# Fitting a helical minibinder to FliH

The helices at this site on FliH, a flagellar assembly protein from Pseudomonadota, present leucines, valines and alanines, with a few charged and polar groups among them. The chemical problem is to cover that oily surface without crowding it or leaving buried polar atoms unpaired.

Target sequence: MTSSKPRSTGNDARGSVHSRFIPREELDSFAAWTPGTLAGGPPKQTAVQRAAPPTPPEEPRPDMAALLAEQVRVARQGGYQDGYRDGLAALEAFKQSYASQLTAQIGALIGSLDTELAGLQQDMARTLAVTAAQLARQVVRSELATRPELVATVAQEALDTLLLSARHITLRVHPDDHALVAQGAADVLAARGGRLIADAAMSRGGCRVESDIGVIDATLETLWQRAAASLGCDLAWTADAPAAEEDAGA

Starting binder, 64 residues: DSLVERLRNLIEDRKPFFVENPYFREAFLLALKLIYDQYSPYASPEERKEFKELIDEFEKEFYQ

Modelled complex:
Amino acid sequence: MTSSKPRSTGNDARGSVHSRFIPREELDSFAAWTPGTLAGGPPKQTAVQRAAPPTPPEEPRPDMAALLAEQVRVARQGGYQDGYRDGLAALEAFKQSYASQLTAQIGALIGSLDTELAGLQQDMARTLAVTAAQLARQVVRSELATRPELVATVAQEALDTLLLSARHITLRVHPDDHALVAQGAADVLAARGGRLIADAAMSRGGCRVESDIGVIDATLETLWQRAAASLGCDLAWTADAPAAEEDAGA
Amino acid sequence: DSLVERLRNLIEDRKPFFVENPYFREAFLLALKLIYDQYSPYASPEERKEFKELIDEFEKEFYQ
């Protein structure tokens, strides 16, 4: 829907005018269709008779001259009908080509519209997922900021998930969460022989359990990635407010 | 007030908005499911059950 369209130009005139043996008839063609365009009664007898007329034999009398005149008349009429038929065939081929061209242009337009609608539907689905992810992240972020002691709950769950045979257990948390986890998960840490380590690379509100048999990653980033994967969303968790302009592409 | 209860109150307070805005309603339902998955490790079994009921109630209220 834009008038900013380019150019020009060219799209009109040219190609056609002279290319057809019948210049300018493009539109006038409809009206000034010459000869016989419409003569809805175009003779059909074409082709049939293009045979070169035999030279009339020498005829003795007026009969010979009459026969010759008849042969000339027949040949002339045959030539006219052949030309007329060829002209009608050319006109029909032109009409067919023009109709086919118009049909193709309409089909291309419809196909382009279908493509744009499908793209819009896909963009709306992506925006829906991003909006949902942003709402969910904000709600969870607010809850964890209001109740930072909840980090001890996730630490207990991670330690309880670890197989009882696991050994050399290390629990990593953000330094600001260290006291909260040390107090809130003290019993489980003692029961499992776990060591609590402050790690500034951790985001607040999450933890990571390492042991001889494996790692349980209960970081906010991983928990978020698992939750978002069910939506096909790759929005990463960040501890800070989202970069609003980063959404421009979604 | 628990998280579930605050969300339930928000939904009740804005019920006409959810009825009138199907796109945002879809986004909010998906957000509830994301919150459930993300928050579950921090929630008690009772809280998880209440949250799942909230999601089911939202679906019944706006999608039947």
């Amino acid at each position: 829907m834009t008038s900013s369209k380019p150019r020009s130009t060219g799209n009109d005139a040219r190609g056609s005018v002279h290319s057809r043996f019948i210049p300018r008839e493009e539109l006038d063609s409809f009206a000034a269709w010459t000869p016989g365009t419409l003569a809805g009664g175009p003779p059909k007898q074409t082709a049939v008779q293009r045979a070169a007329p035999p030279t009339p034999p020498e005829e003795p009398r007026p009969d010979m001259a009459a026969l010759l005149a008849e042969q000339v008349r027949v040949a002339r009429q045959g030539g006219y009908q052949d030309g007329y038929r060829d002209g009608l065939a050319a006109l029909e081929a032109f009409k067919q080509s023009y109709a086919s061209q118009l049909t193709a242009q309409i089909g291309a337009l419809i196909g382009s519209l279908d493509t744009e609608l499908a793209g819009l539907q896909q963009d709306m689905a992506r925006t829906l997922a991003v909006t949902a992810a942003q709402l969910a992240r904000q709600v969870v972020r607010s809850e964890l900021a209001t109740r930072p002691e909840l980090v001890a709950t996730v630490a207990q769950e991670a330690l309880d998930t670890l197989l009882l045979s696991a050994r050399h257990i290390t629990l990593r948390v953000h330094p600001d969460d260290h006291a909260l986890v040390a107090q809130g998960a003290a019993d489980v840490l003692a029961a499992r022989g776990g060591r609590l380590i402050a790690d500034a690379a951790m985001s607040r509100g999450g933890c990571r359990v390492e042991s001889d048999i494996g790692v349980i990653d209960a970081t906010l980033e991983t928990l978020w990635q698992r939750a978002a994967a069910s939506l096909g969303c790759d929005l990463a968790w960040t501890a800070d407010a989202p970069a609003a302009e980063e959404d421009a592409g979604a | 007030d628990s998280l579930v209860e605050r969300l339930r109150n928000l939904i009740e307070d804005r019920k006409p908005f959810f009825v009138e805005n199907p796109y945002f309603r879809e986004a909010f339902l998906l957000a509830l499911k994301l919150i459930y998955d993300q928050y579950s490790p921090y929630a008690s079994p009772e809280e998880r059950k209440e949250f799942k009921e909230l999601i089911d109630e939202f679906e019944k209220e706006f999608y039947q």

Nothing here is measured in a lab: the structures are computed, and each outcome is judged from the predicted interface. Every variant makes one substitution in the current lead, the best design so far. Residues numbered above 100 belong to the target, and the rest to the binder.

## Helix 1 and the far end of helix 2

Problem: Does L3→G make the design a weaker binder of FliH?

Solution: Yes, it is predicted to be much weaker. L3, in helix 1, rests against target E143, and with glycine there the binder cannot be placed reliably. Glycine removes the side chain and tends to loosen helices, either of which could explain the loss. L3 stays.

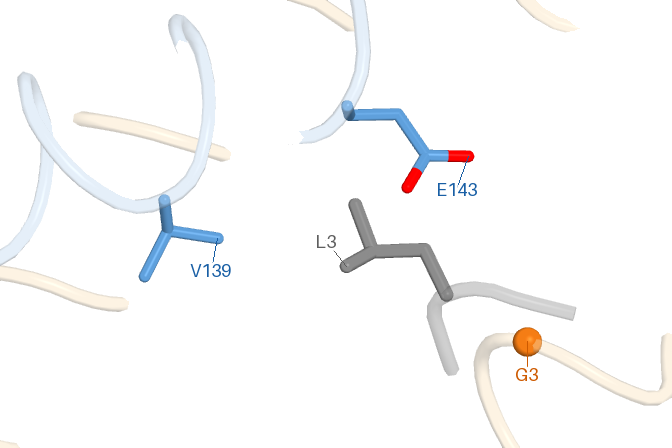
L3→G, laid onto the earlier design's pose, with the old side chain in gray, the new residue in orange and target V139 and E143 in blue. Throughout, dashed lines are the polar contacts of just the one model drawn; a bond that most other predictions lack is treated as absent in the text.

Problem: Would the D37→N variant outcompete the current lead for the target?

Solution: Yes, the prediction is that it would. D37, in helix 2, lies against target A227. Asparagine keeps that contact and adds hydrogen bonds to the A227 backbone and to S230, probably because its amide can donate hydrogen bonds where aspartate only accepts them. Elsewhere, binder L34 reaches A228 and E47 forms a salt bridge with R147, while L30 leaves L231. N37 is carried forward.

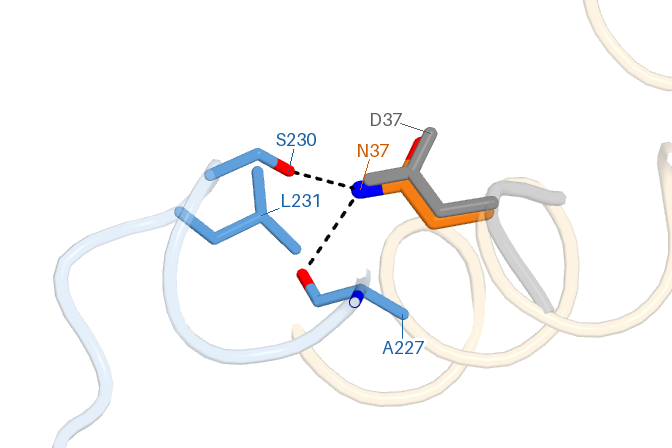
D37→N beside target A227, S230 and L231.

Problem: Does binding rise after R6→Y?

Solution: No, predicted binding falls sharply. R6, in helix 1, forms a salt bridge with target E143, whereas tyrosine finds no lasting contact. A neutral ring apparently cannot replace the positive charge facing this glutamate. R6 stays.

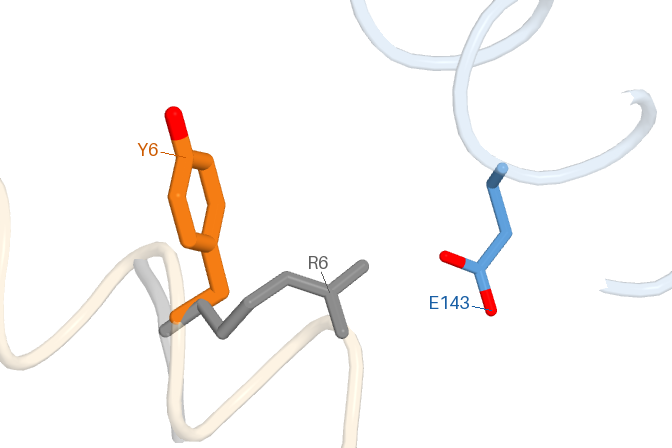
R6→Y with target E143.

Problem: Is Q38→V good or bad for binding?

Solution: Good, according to the model. At this helix 2 position, glutamine and valine both touch target V140 and W224. Binder L30 regains L231, while N37 loses its hydrogen bond to the A227 backbone. These contacts do not clearly explain the gain, though valine may suit its nonpolar neighbors better than a polar amide does. V38 joins the current lead.

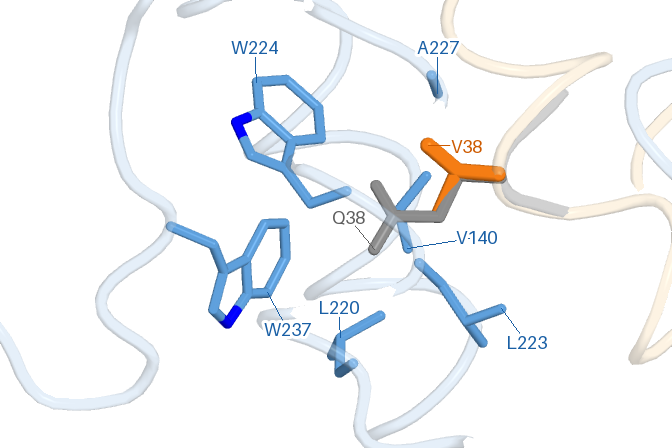
Q38→V among target V140, L223, W224 and A227.

Problem: Would ordering Y42→N give me a better binder than I have now?

Solution: No, a far worse one is expected. Y42, late in helix 2, nestles among target L144, L150, V154, G205, L220 and L223, and hydrogen-bonds to the G205 backbone. With asparagine, the model finds no convincing way to dock the binder. A short polar side chain probably leaves this hydrophobic pocket unfilled. Y42 is retained.

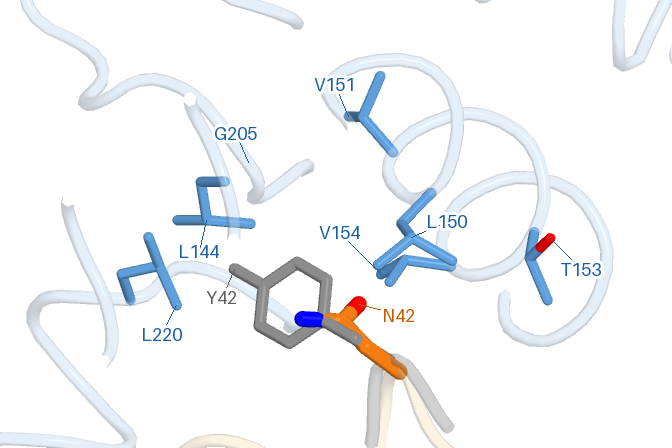
Y42→N with target L144, L150, V154, G205 and L220.

## Along helix 2 and into helix 3

Problem: Might A31→E weaken the binder's hold on the target?

Solution: Yes, the predicted hold is far weaker. A31, in the middle of helix 2, faces target A132 and L135. Glutamate touches both and also A136, but binder L30 loses A132 and N37 loses its hydrogen bond to S230. The likely cost is forcing a larger, charged group into a snug nonpolar space. A31 stays.

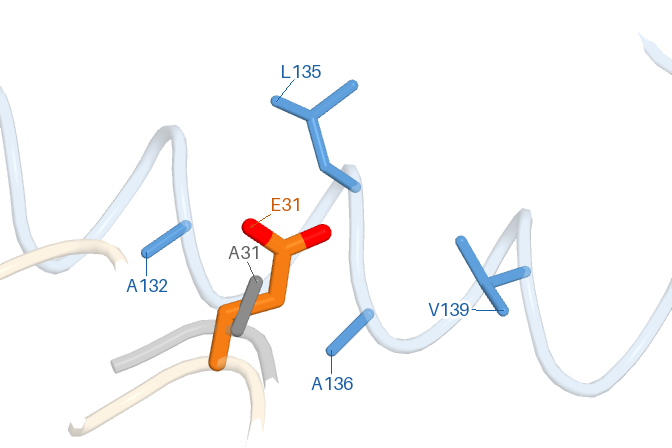
A31→E facing target A132, L135, A136 and V139.

Problem: Would the K33→I variant beat the current lead to the target?

Solution: Plausibly not; the two are predicted to be evenly matched. K33, in helix 2, leans on target L231, while isoleucine has no consistent partner. Binder L30 also loses A129 and L231, and N37 its bond to S230. The contacts do not explain why these losses cost so little. The substitution is not kept.

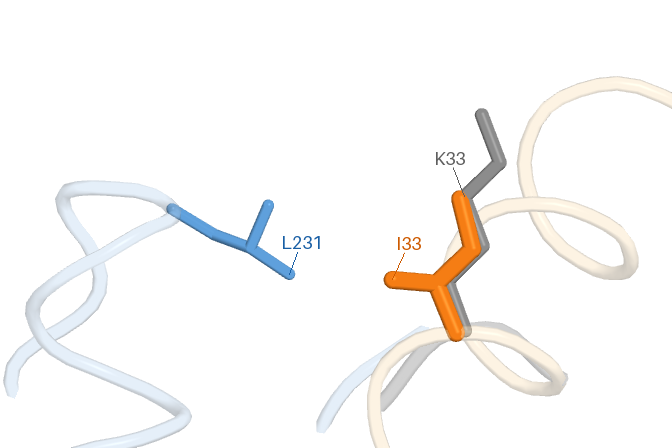
K33→I near target L231.

Problem: Does affinity go up with Y39→K?

Solution: No, computed affinity drops steeply. Y39, in helix 2, lies against target E143 and L150, and the lysine variant has no dependable bound position. Although lysine could in principle pair with the glutamate, the broad surface of a ring seems to matter more here. Y39 remains.

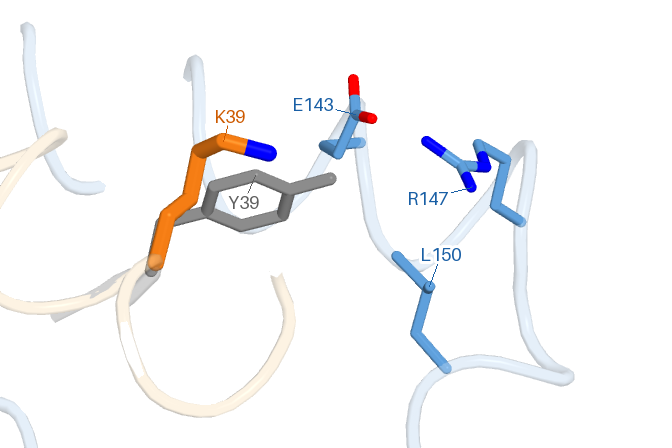
Y39→K with target E143, R147 and L150.

Problem: Good or bad for binding: L34→I?

Solution: Neither, in the prediction. L34, in helix 2, contacts target A133, A136, W224, A228 and L231. With isoleucine the binder shifts on the target: position 34 trades A133 and A228 for A132, and binder L30 loses A129. This patch seems to accept either shape of hydrophobic side chain. The current lead keeps L34.

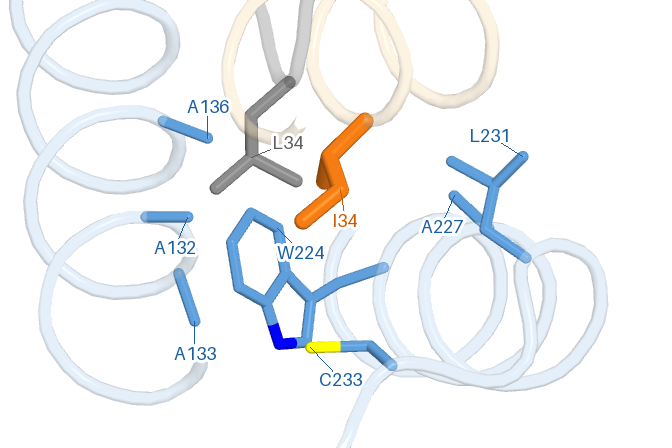
L34→I among target A132, A133, A136, W224 and L231.

Problem: Would I get a better binder by ordering E47→D?

Solution: No, an equivalent one is predicted. In the current lead, E47 of helix 3 only grazes target R147. The shorter aspartate holds no regular contact, while binder Y39 gains a hydrogen bond to E143. So marginal a contact with R147 probably contributes little. E47 stays.

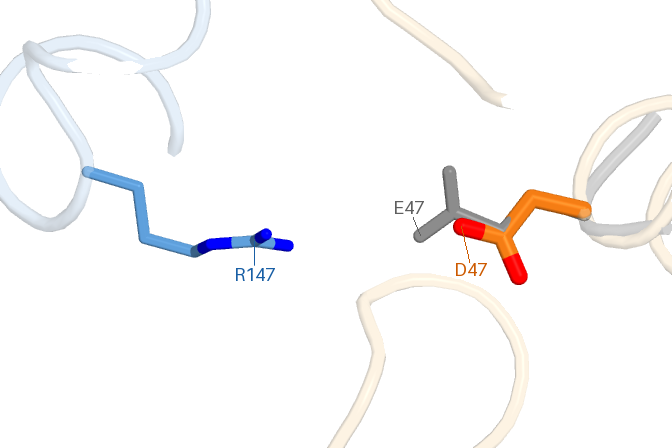
E47→D near target R147.

## The start of helix 2

Problem: Could you tell me whether A27→M makes this a weaker binder?

Solution: Not weaker; it is predicted to be stronger, in fact. A27 touches only target T131, whereas methionine also reaches L128, A132 and L135. Its long, flexible, nonpolar side chain appears to cover a stretch of target helix that alanine leaves open. M27 is carried forward.

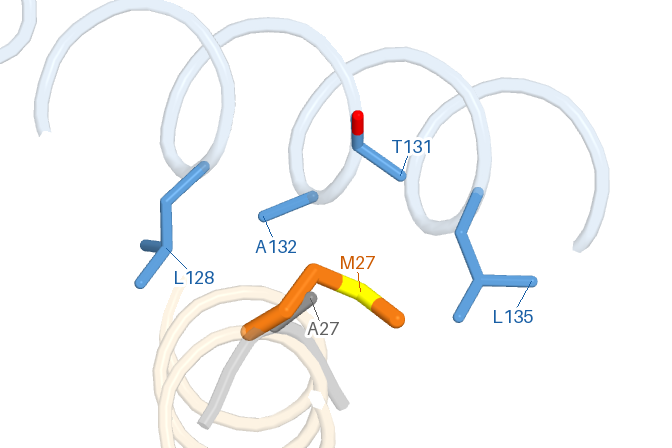
A27→M against target L128, T131, A132 and L135.

Problem: Would the M27→H variant win the target from the current lead?

Solution: No, it is expected to lose by a wide margin. Histidine keeps target L128 and A132 but gives up T131 and L135, and binder Y23 no longer rests on L128. Size alone is evidently not enough, and a rigid, polar ring probably follows this surface less well than methionine. M27 stays.

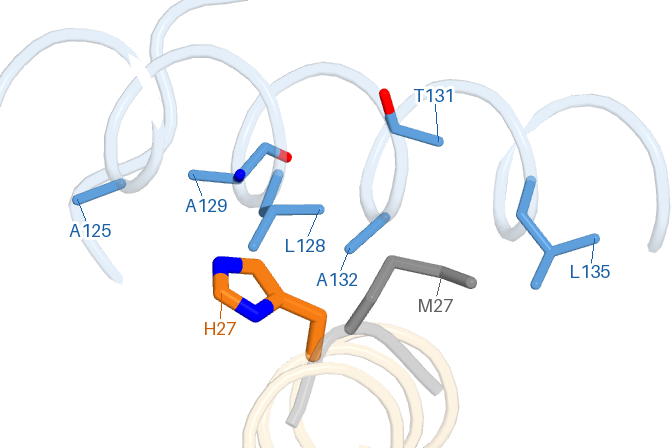
M27→H with target L128, T131, A132 and L135.

Problem: Does binding increase after Y23→F?

Solution: No, modelled binding stays about level. Y23 lies against target M124 and L128 and hydrogen-bonds to their backbone. Phenylalanine loses those bonds, but keeps both neighbors and adds T127. This suggests that the hydroxyl is dispensable while the ring is in place. Y23 is retained.

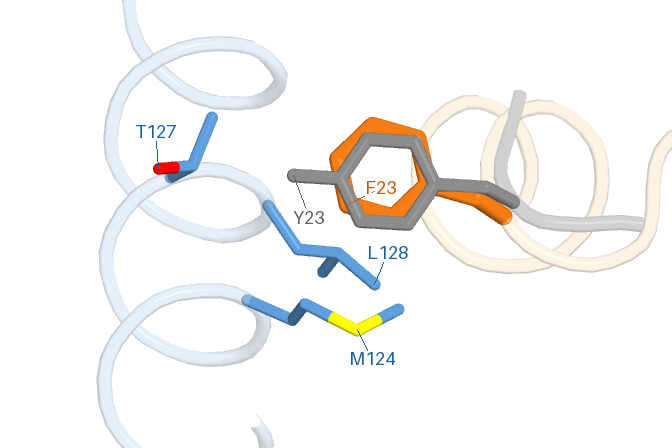
Y23→F beside target M124, T127 and L128.

## Helix 2 beside target L231 and L150

Problem: Does K33→H help or hurt binding?

Solution: Neither, by the model's estimate. Histidine touches target L231 as lysine does, while binder I35 loses V140. Since isoleucine is also tolerated without that L231 contact, position 33 seems to carry little of the interface. K33 stays.

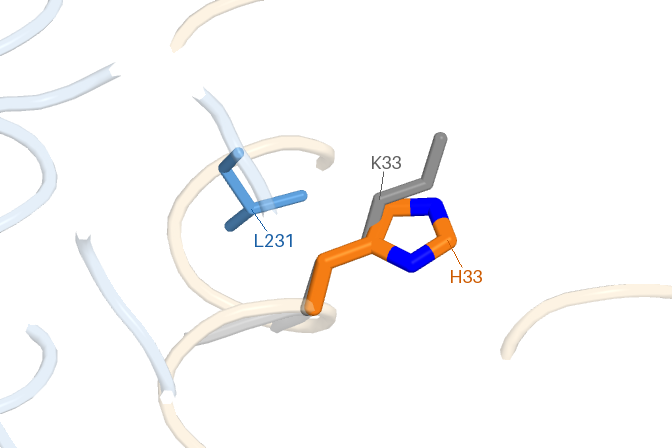
K33→H next to target L231.

Problem: If I order Y39→F, do I get a better binder?

Solution: No, the prediction is for an equivalent one. Phenylalanine preserves the contacts with target E143 and L150, though binder P41 loses V154. Set beside the large loss with lysine, this points to the aromatic ring as the useful part of tyrosine. Y39 is kept.

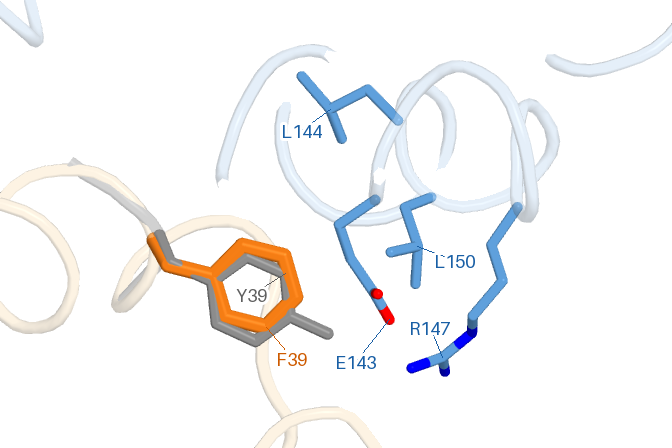
Y39→F with target E143, L144, R147 and L150.

## The interface as a whole

The best design combines D37→N, Q38→V and A27→M. Its interface is modelled with confidence, and it is predicted to bind far better than the starting design.

Final sequence: DSLVERLRNLIEDRKPFFVENPYFREMFLLALKLIYNVYSPYASPEERKEFKELIDEFEKEFYQ

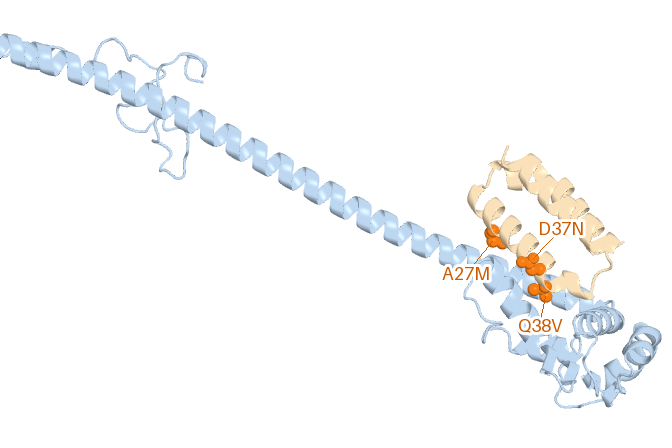
The final complex, with the target in pale blue, the binder in pale orange and the substituted side chains M27, N37 and V38 as orange spheres.

The predictions favor a binder whose helix 2 presents a closely fitted, mostly nonpolar face. That means a long, flexible hydrophobic side chain at 27, a small alanine at 31, leucine or isoleucine at 34, and valine at 38. Either tyrosine or phenylalanine serves at 23 and 39, while Y42 fills the pocket around target L144, L150 and V154. The favored polar residues have specific partners: binder N37 meets target S230, and R6 pairs with E143, against which L3 also rests. Positions 33 and 47 tolerate the substitutions tried.

The predictions disfavor glycine at 3, trading away the positive charge at 6, and putting charged or strongly polar side chains into the packed positions 27, 31, 39 and 42.